Side-chain edits to a minibinder against uroporphyrinogen-III synthase

The target was a gammaproteobacterial uroporphyrinogen-III synthase: MGKGLLLTRPAGFNDALTVACRQQGIPSFEAPLIKIVPCSTPLIEPRFAQPEAGQVQIYTSRNAVMFADPVILANARRPEVRVFGVGSATASQLKNLGIDAIAPQKPGSEALLELPFFKQIRNLQVTLVTGLGGRELLETTLRDRGATVVRVACYAREKVIRPDLDQIVSTRGFDHILITSVDLLAGLTANLGGPLISSVTLCVTAPRIASAAVDQGYQRIISAEDASSDRIVSALADIIWSR

The starting design was a 65-residue, three-helix minibinder: SKSEKSERFLKDYIEIKKIQRRLMKRGELSEQDERFIKRFAKSYVKQFGGISEEELIELIIKQGQ

A model of the two together, with the target as the first chain:
Amino acid sequence: MGKGLLLTRPAGFNDALTVACRQQGIPSFEAPLIKIVPCSTPLIEPRFAQPEAGQVQIYTSRNAVMFADPVILANARRPEVRVFGVGSATASQLKNLGIDAIAPQKPGSEALLELPFFKQIRNLQVTLVTGLGGRELLETTLRDRGATVVRVACYAREKVIRPDLDQIVSTRGFDHILITSVDLLAGLTANLGGPLISSVTLCVTAPRIASAAVDQGYQRIISAEDASSDRIVSALADIIWSR
Amino acid sequence: SKSEKSERFLKDYIEIKKIQRRLMKRGELSEQDERFIKRFAKSYVKQFGGISEEELIELIIKQGQ
Repeated sequence: MGKGLLLTRPAGFNDALTVACRQQGIPSFEAPLIKIVPCSTPLIEPRFAQPEAGQVQIYTSRNAVMFADPVILANARRPEVRVFGVGSATASQLKNLGIDAIAPQKPGSEALLELPFFKQIRNLQVTLVTGLGGRELLETTLRDRGATVVRVACYAREKVIRPDLDQIVSTRGFDHILITSVDLLAGLTANLGGPLISSVTLCVTAPRIASAAVDQGYQRIISAEDASSDRIVSALADIIWSR
Repeated sequence: SKSEKSERFLKDYIEIKKIQRRLMKRGELSEQDERFIKRFAKSYVKQFGGISEEELIELIIKQGQ
């Protein structure tokens, strides 16, 4: 039993992968390292009640869609509002809400800023629906290009301390760890004992995460390029059952 | 007061997020959760406007799906 998948994403984000693991006979254990919470003054300000021609909304994450003020989402449904997600998963979540959103083919703020629309945004009003903290690249670049940017921070990430993590990994054998963000990696490193860092296997979903993992001392890193549950499980099945 | 209303609204909004998480995990709402959503939507629209009760309820439910 020394080979199982540790699921560290926030509660509620691991259900599809848990089902996929069960279907393939791969043990999994849910141990969230980040908790997603609403911001303390969440909604009413800035209330964006005036969609006009040339109005733009950008959602930086699935959490931004989940925690956005309902008034902002209602405005996003109107045809005069142009709506973007920084990745296809975010855009799909918006589509489930009846919001027609565009995403770049490659996810990320850099790819979004390269779309033709964002090359000529002078005097447009952009609502950036996001979480507390994070990168300032979108906000800074859009303002430099002449847009008026209103930042709406609708959620925060709280770190979770797990004193039991070493036992889960080493004693219970959940030593293959899915890491889908740099924040989760930082949480893992903060909770995981030093000897285990060199011995666990990380399953990462982006090159940026892989690079950060190498810098933090992780030595066994595999790629789950599209982060779909089937792809992650297939990669793990090859590794776990070949041993 | 305004401070008391803001604190009560935040508590209710946090409960809405818990309800949405339950809906996401279980695929259905309890009768108690449905009643809470409806009361929240009525109070929200009375206090803030900008959206109908029907659209607000729909969005809350769809955010949890």

The site centred on target residues Val65 to Arg77, a largely helical stretch, together with Leu97 and the segment from Pro38 to Ile44. The binder's first helix lay against target Pro38, Met66 and Phe67, its second against Ile44 and Val71, and its third against Pro70, Leu73, Ala74 and Arg77. Each round edited the best design so far, the incumbent, and was compared with it. Structures and outcomes alike came from computation, with no assay behind any verdict.

The first round made Tyr44→Asn/Phe48→Leu in the second helix. Both rings had rested on target Ile44, and the tyrosine also touched Val71 and hydrogen-bonded to Asp69. Per the model, the pair probably lowered affinity greatly. The variant could not be placed reliably, perhaps because shrinking two aromatic residues removed too much packing surface.

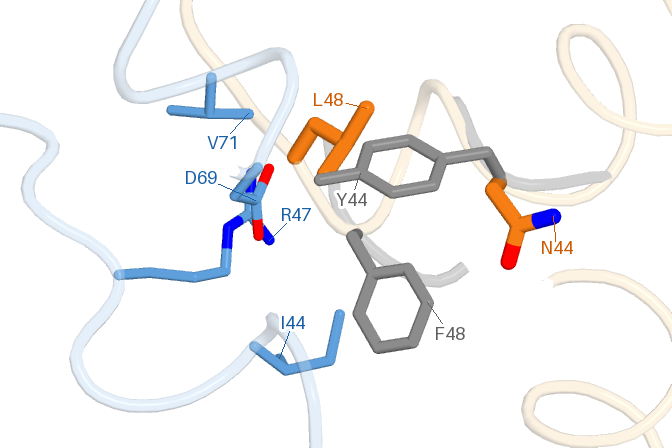
Tyr44→Asn/Phe48→Leu is overlaid on the incumbent's pose, with old side chains gray, new ones orange, and target Ile44, Arg47, Asp69 and Val71 blue. Dashes in these pictures mark polar contacts in a single prediction; the text goes by what most predictions agree on, which may be fewer bonds.

The second round tried Leu56→Gln/Glu58→Arg in the third helix, where the leucine touched target Pro70 and the glutamate formed a salt bridge with Arg77. With these edits, affinity was expected to fall sharply. No dependable binding mode emerged. Charge repulsion from target Arg77 and a polar amide against Pro70 were both plausible costs.

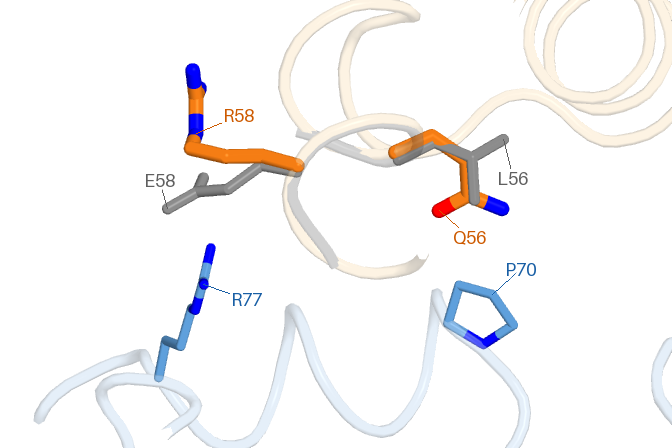
Leu56→Gln/Glu58→Arg is overlaid beside target Pro70 and Arg77.

The third round evaluated Lys17→Gln/Leu59→Trp. The first-helix lysine had touched target Phe67 and hydrogen-bonded to the Met66 backbone, while the third-helix leucine sat among Leu73, Ala74 and Arg77. This binder was predicted to bind far more weakly than the incumbent. Its contacts were uncertain, but tryptophan may have been too bulky for the leucine's place.

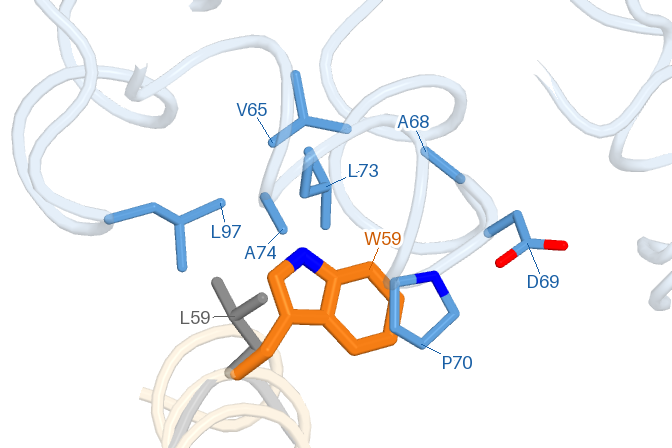
Leu59→Trp is overlaid among target Pro70, Leu73, Ala74 and Leu97.

The fourth round, Glu58→His/Leu59→Trp, replaced the same leucine and an acidic partner of target Arg77. The result was likely a much poorer binder than the incumbent, and it had no trustworthy pose. Suspicion fell again on the tryptophan, although histidine, being mostly neutral, would also have forfeited the salt bridge.

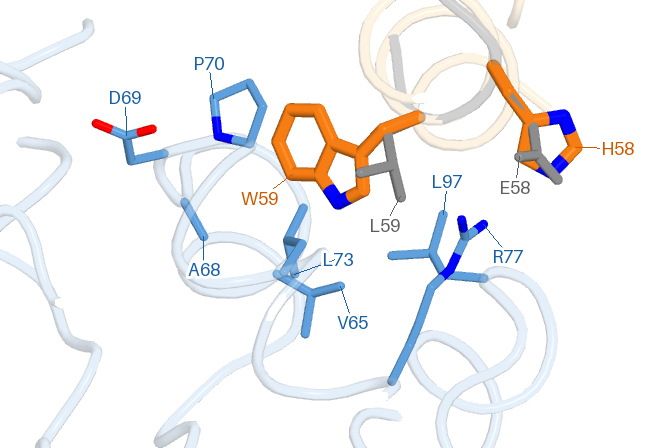
Glu58→His/Leu59→Trp is overlaid near target Pro70, Leu73 and Arg77.

The fifth round, Glu55→Asp/Leu59→Ala, shortened two third-helix side chains that both contacted target Ala74 and Arg77, the glutamate forming a salt bridge with the latter. As long as these edits were included, the binder was expected to underperform the incumbent, though less severely than the preceding variants. Its placement was unresolved. Alanine may have left a cavity, and aspartate may have reached the arginine less easily.

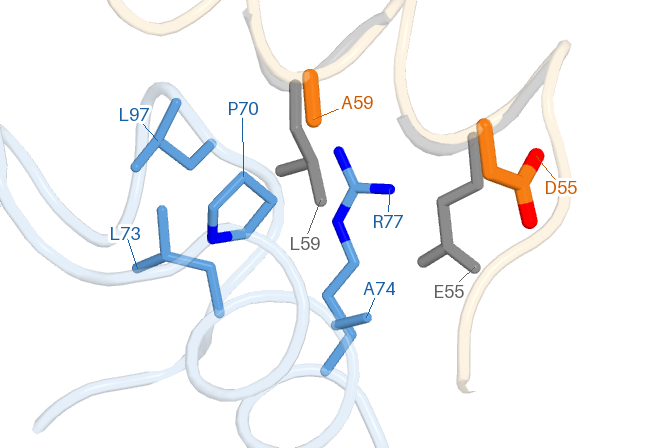
Glu55→Asp/Leu59→Ala is overlaid against target Leu73, Ala74 and Arg77.

The sixth round examined Ile51→Met/Gln63→Tyr. The loop isoleucine had covered target Pro70, Val71 and Ala74, and the third-helix glutamine had hydrogen-bonded to the backbone of Val65, Met66 and Ala68. Predicted binding was greatly diminished, and no clear interface remained to inspect. A tyrosine probably could not reproduce the bonds of a compact amide that both donates and accepts them.

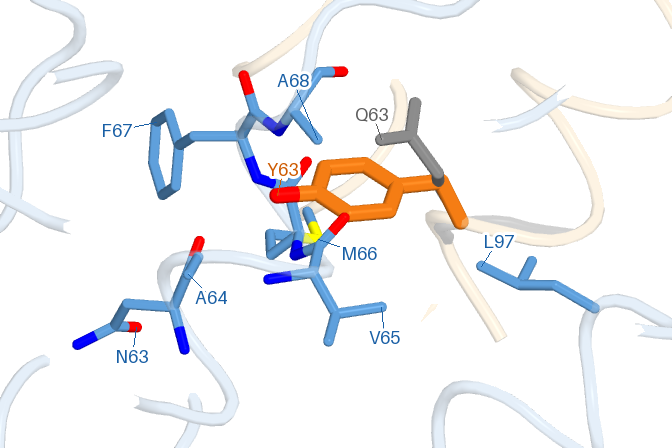
Gln63→Tyr is overlaid beside target Val65, Met66, Ala68 and Leu97.

The seventh round made Leu10→Ile/Glu55→Tyr, altering a first-helix contact with target Ser40 and a salt bridge to Arg77. According to the model, this probably lowered affinity by a wide margin. The new contacts could not be assigned. Loss of the acid was a likely cause, though a β-branched isoleucine might also have disturbed the first helix.

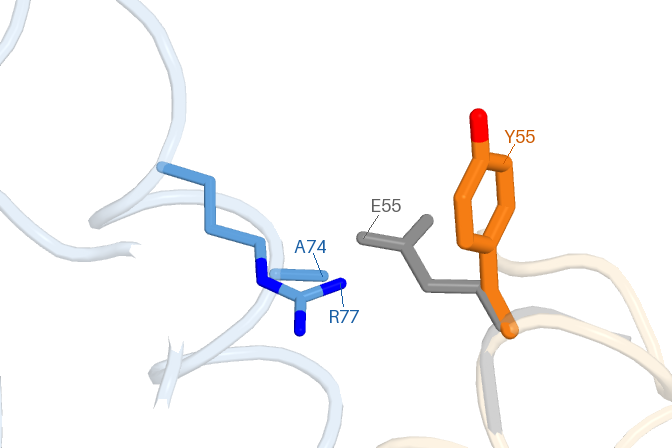
Glu55→Tyr is overlaid next to target Ala74 and Arg77.

The eighth round tried Gln20→Ile/Leu59→Gln. The first-helix glutamine had leaned on target Met66, and the leucine on Leu73, Ala74 and Arg77. Given these edits, affinity was predicted to decrease steeply. The pose was again doubtful, but burying a polar amide in the leucine's largely nonpolar surroundings would plausibly have been costly.

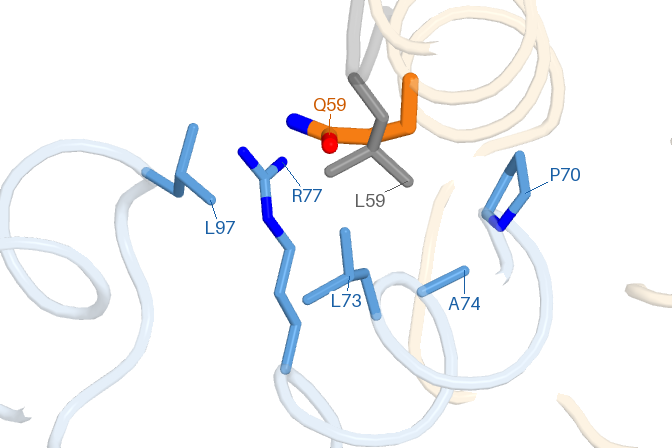
Leu59→Gln is shown among target Pro70, Leu73, Ala74 and Arg77.

The ninth round evaluated Phe48→Gln/Lys62→Leu. The phenylalanine had touched target Ile44, and the third-helix lysine had held its positive charge close to Arg77. This binder was predicted to bind more strongly than the starting design and became the incumbent. Its Leu62 settled against target Leu97, whereas its Gln48 only grazed target Ile44 and Ala49. Trading repulsion for a hydrophobic contact seemed the likelier benefit, although neither edit was tested alone.

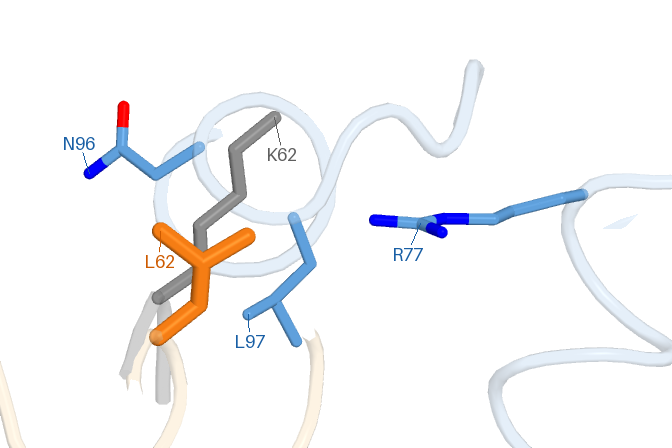
Lys62→Leu is shown with target Arg77, Asn96 and Leu97.

The tenth round introduced Phe9→Leu/Glu55→Gly. In the incumbent, the first-helix phenylalanine lay on target Ile44 and the glutamate paired with Arg77. The edited design was likely a poorer binder, by prediction. Its Leu9 merely brushed target Leu43, and the glycine made no lasting contact. Binder Tyr44 gained a contact with target Pro70, and binder Gln48 a hydrogen bond to the backbone of target Leu43, but these apparently did not repay the lost packing and salt bridge.

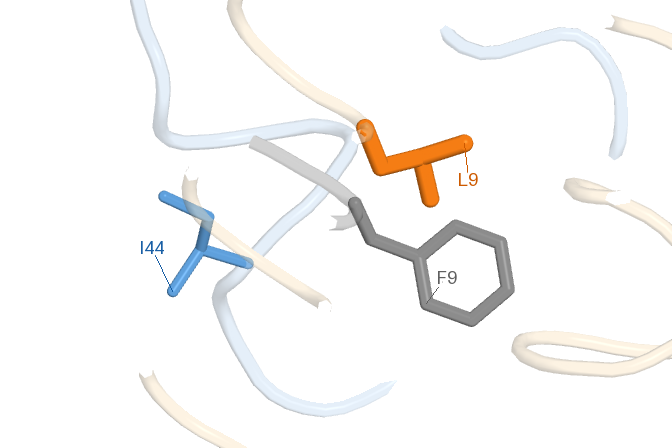
Phe9→Leu is shown beside target Ile44.

The eleventh round, Leu59→Tyr/Leu62→Asp, replaced leucines that together covered target Pro70, Leu73, Ala74, Arg77 and Leu97. So long as it carried this pair, the binder was expected to fall far short of the incumbent. No convincing pose was found. The tyrosine may have crowded the target helix, while aspartate would have offered a charge to nonpolar Leu97.

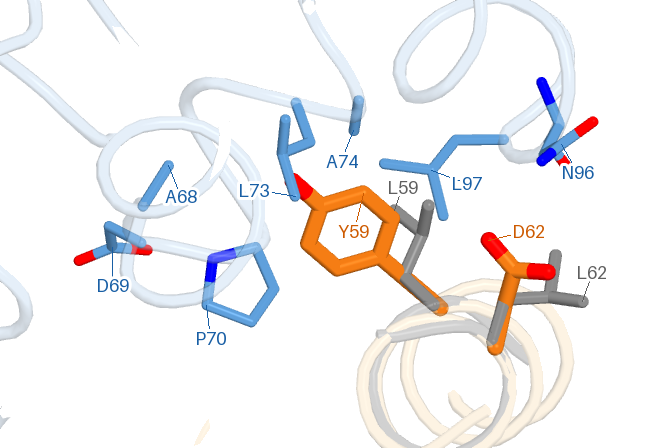
Leu59→Tyr/Leu62→Asp is overlaid near target Pro70, Leu73, Ala74 and Leu97.

The twelfth round examined Arg21→Leu/Gln48→Ile. Both old residues had made only glancing contacts, the first-helix arginine with target Ala11, Ile36 and Phe67, and the glutamine with Ile44 and Ala49. Modelled binding was enhanced, and both edits were carried forward. Binder Ile48 now packed against target Leu43 and binder Gln20 against target Met66, while the new leucine found no steady partner. Isoleucine probably suited the nonpolar target loop better than glutamine, though removing the arginine may also have helped.

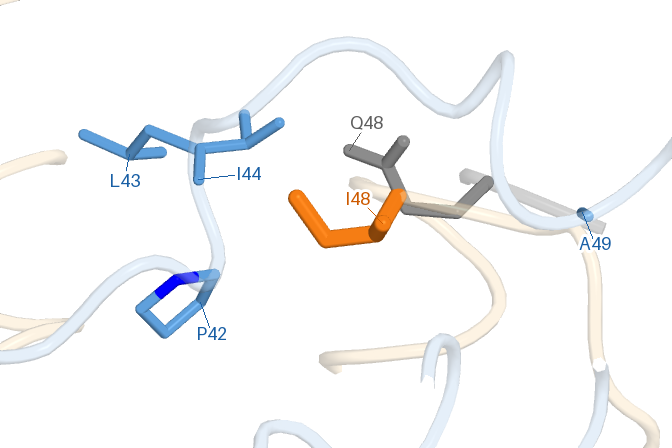
Gln48→Ile is shown with target Pro42, Leu43, Ile44 and Ala49.

The thirteenth round made Ile51→Val/Leu59→Tyr. The isoleucine had touched target Pro70 and Ala74, and the leucine Leu73, Ala74 and Arg77. Per the model, the edits probably reduced affinity greatly, and they left the binding mode undefined. Tyrosine had now fared badly with different partner edits, as had tryptophan, suggesting little room for a ring at binder position 59.

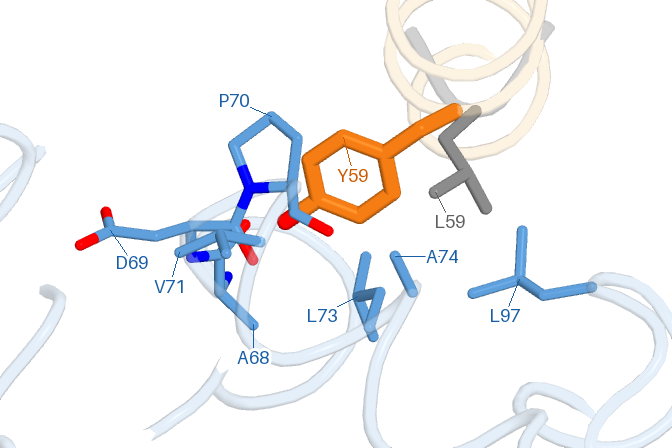
Leu59→Tyr is overlaid among target Pro70, Val71, Leu73 and Ala74.

The fourteenth round tried Ile14→Lys/Leu56→Val, at first- and third-helix positions resting on target Pro38 and Pro70, respectively. With this pair, affinity was expected to increase, and the variant became the incumbent. Both new residues kept their proline contacts. Elsewhere, binder Leu21 reached target Ala11, binder Tyr44 hydrogen-bonded to the backbone of target Val71, and binder Ile48 packed against that valine, while binder Gln20 left target Met66. The unchanged partners at the edited positions did not explain the gain, which may have reflected a small resettling of the whole binder.

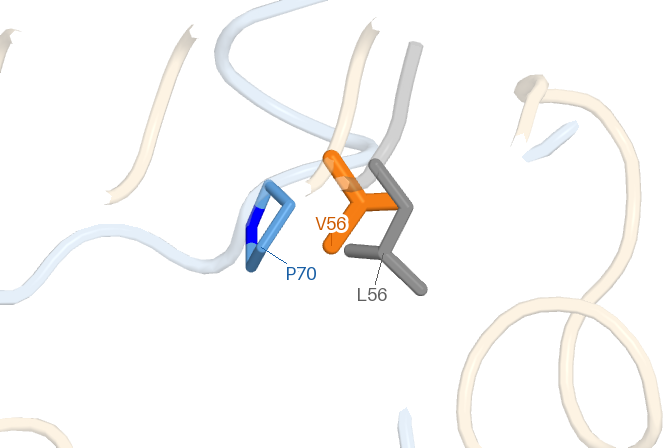
Leu56→Val is shown against target Pro70.

The fifteenth round evaluated Glu55→Ser/Gln63→Glu. The old glutamate had engaged target Ala74 and Arg77, and the glutamine had touched Leu73 and Leu97 while bonding to the backbone of Val65, Met66 and Ala68. This binder was computed to bind much more weakly than the incumbent and could not be positioned with confidence. Glutamate resembles glutamine in shape but, when charged, cannot donate hydrogen bonds to backbone carbonyls, a defect that probably compounded the loss of the salt bridge.

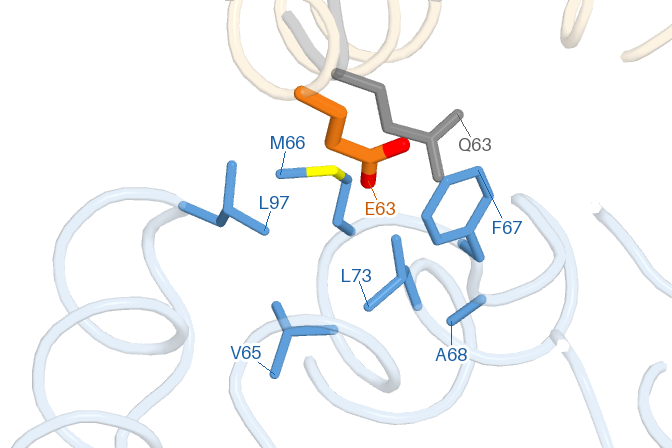
Gln63→Glu is shown with target Val65, Met66, Ala68, Leu73 and Leu97.

The sixteenth round introduced Lys17→Phe/Tyr44→Ile. The lysine had lain along target Pro38 and Phe67 and the tyrosine along Pro70 and Val71, with hydrogen bonds to the backbone of Met66 and Val71, respectively. In the model, this was likely a far poorer binder than the incumbent. The phenylalanine touched target Pro38, Met66 and Phe67, but the isoleucine scarcely reached Val71. Binder Tyr13 gained a hydrogen bond to the backbone of target Asp69, and binder Glu55 a salt bridge to target Arg78, while binder Leu21 and Ile51 parted from target Ala11 and Pro70. The additions apparently could not offset the lost backbone bonds and packing.

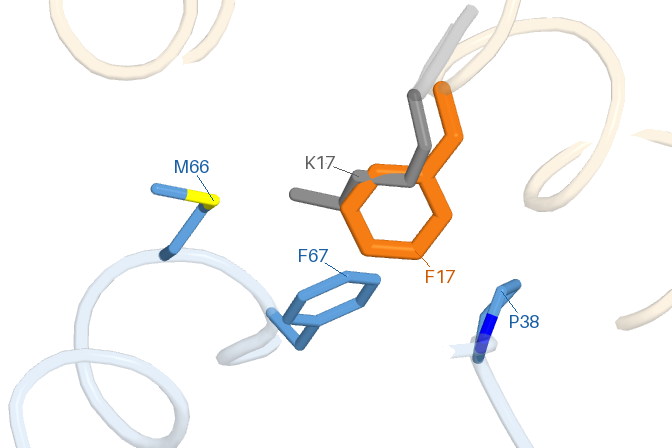
Lys17→Phe is shown beside target Pro38, Met66 and Phe67.

The best design was that of the fourteenth round, carrying Ile14→Lys/Arg21→Leu/Phe48→Ile/Leu56→Val/Lys62→Leu. Its interface was confidently modelled, and it was predicted to bind far better than the starting design.

Its sequence was: SKSEKSERFLKDYKEIKKIQLRLMKRGELSEQDERFIKRFAKSYVKQIGGISEEEVIELIILQGQ

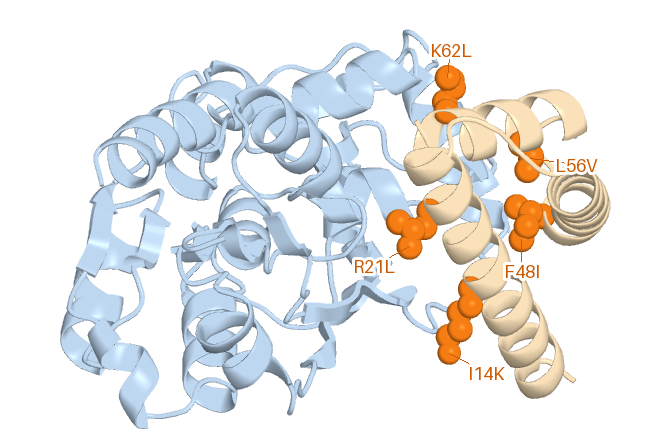
The final complex is shown with the target pale blue, the binder pale orange, and side chains that differ from the start as orange spheres.

Because edits came in pairs, the preferences of single positions remained inferences. On the binder's third helix, the predictions favored a medium-sized aliphatic Leu59 against target Pro70, Leu73 and Ala74, and the amide of Gln63 against the target backbone at Val65, Met66 and Ala68. They also favored glutamates at binder positions 55 and 58 for target Arg77, leucine at 62 for target Leu97, and a compact nonpolar valine at 56 for target Pro70. Elsewhere on the binder, the preferred arrangement kept Lys17 and Tyr44, which, like the unedited Tyr13, combined packing with hydrogen bonds to the target backbone. Isoleucines at binder positions 48 and 51 covered the nonpolar target residues Leu43, Pro70, Val71 and Ala74.

The predictions weighed against aromatic, very small or polar residues at binder position 59, against positive charge near target Arg77 or loss of its glutamate partners, and against giving up the side chains that bonded to the target backbone. What they favored overall was closely fitted aliphatic packing, bordered by backbone hydrogen bonds and acidic partners for the arginine.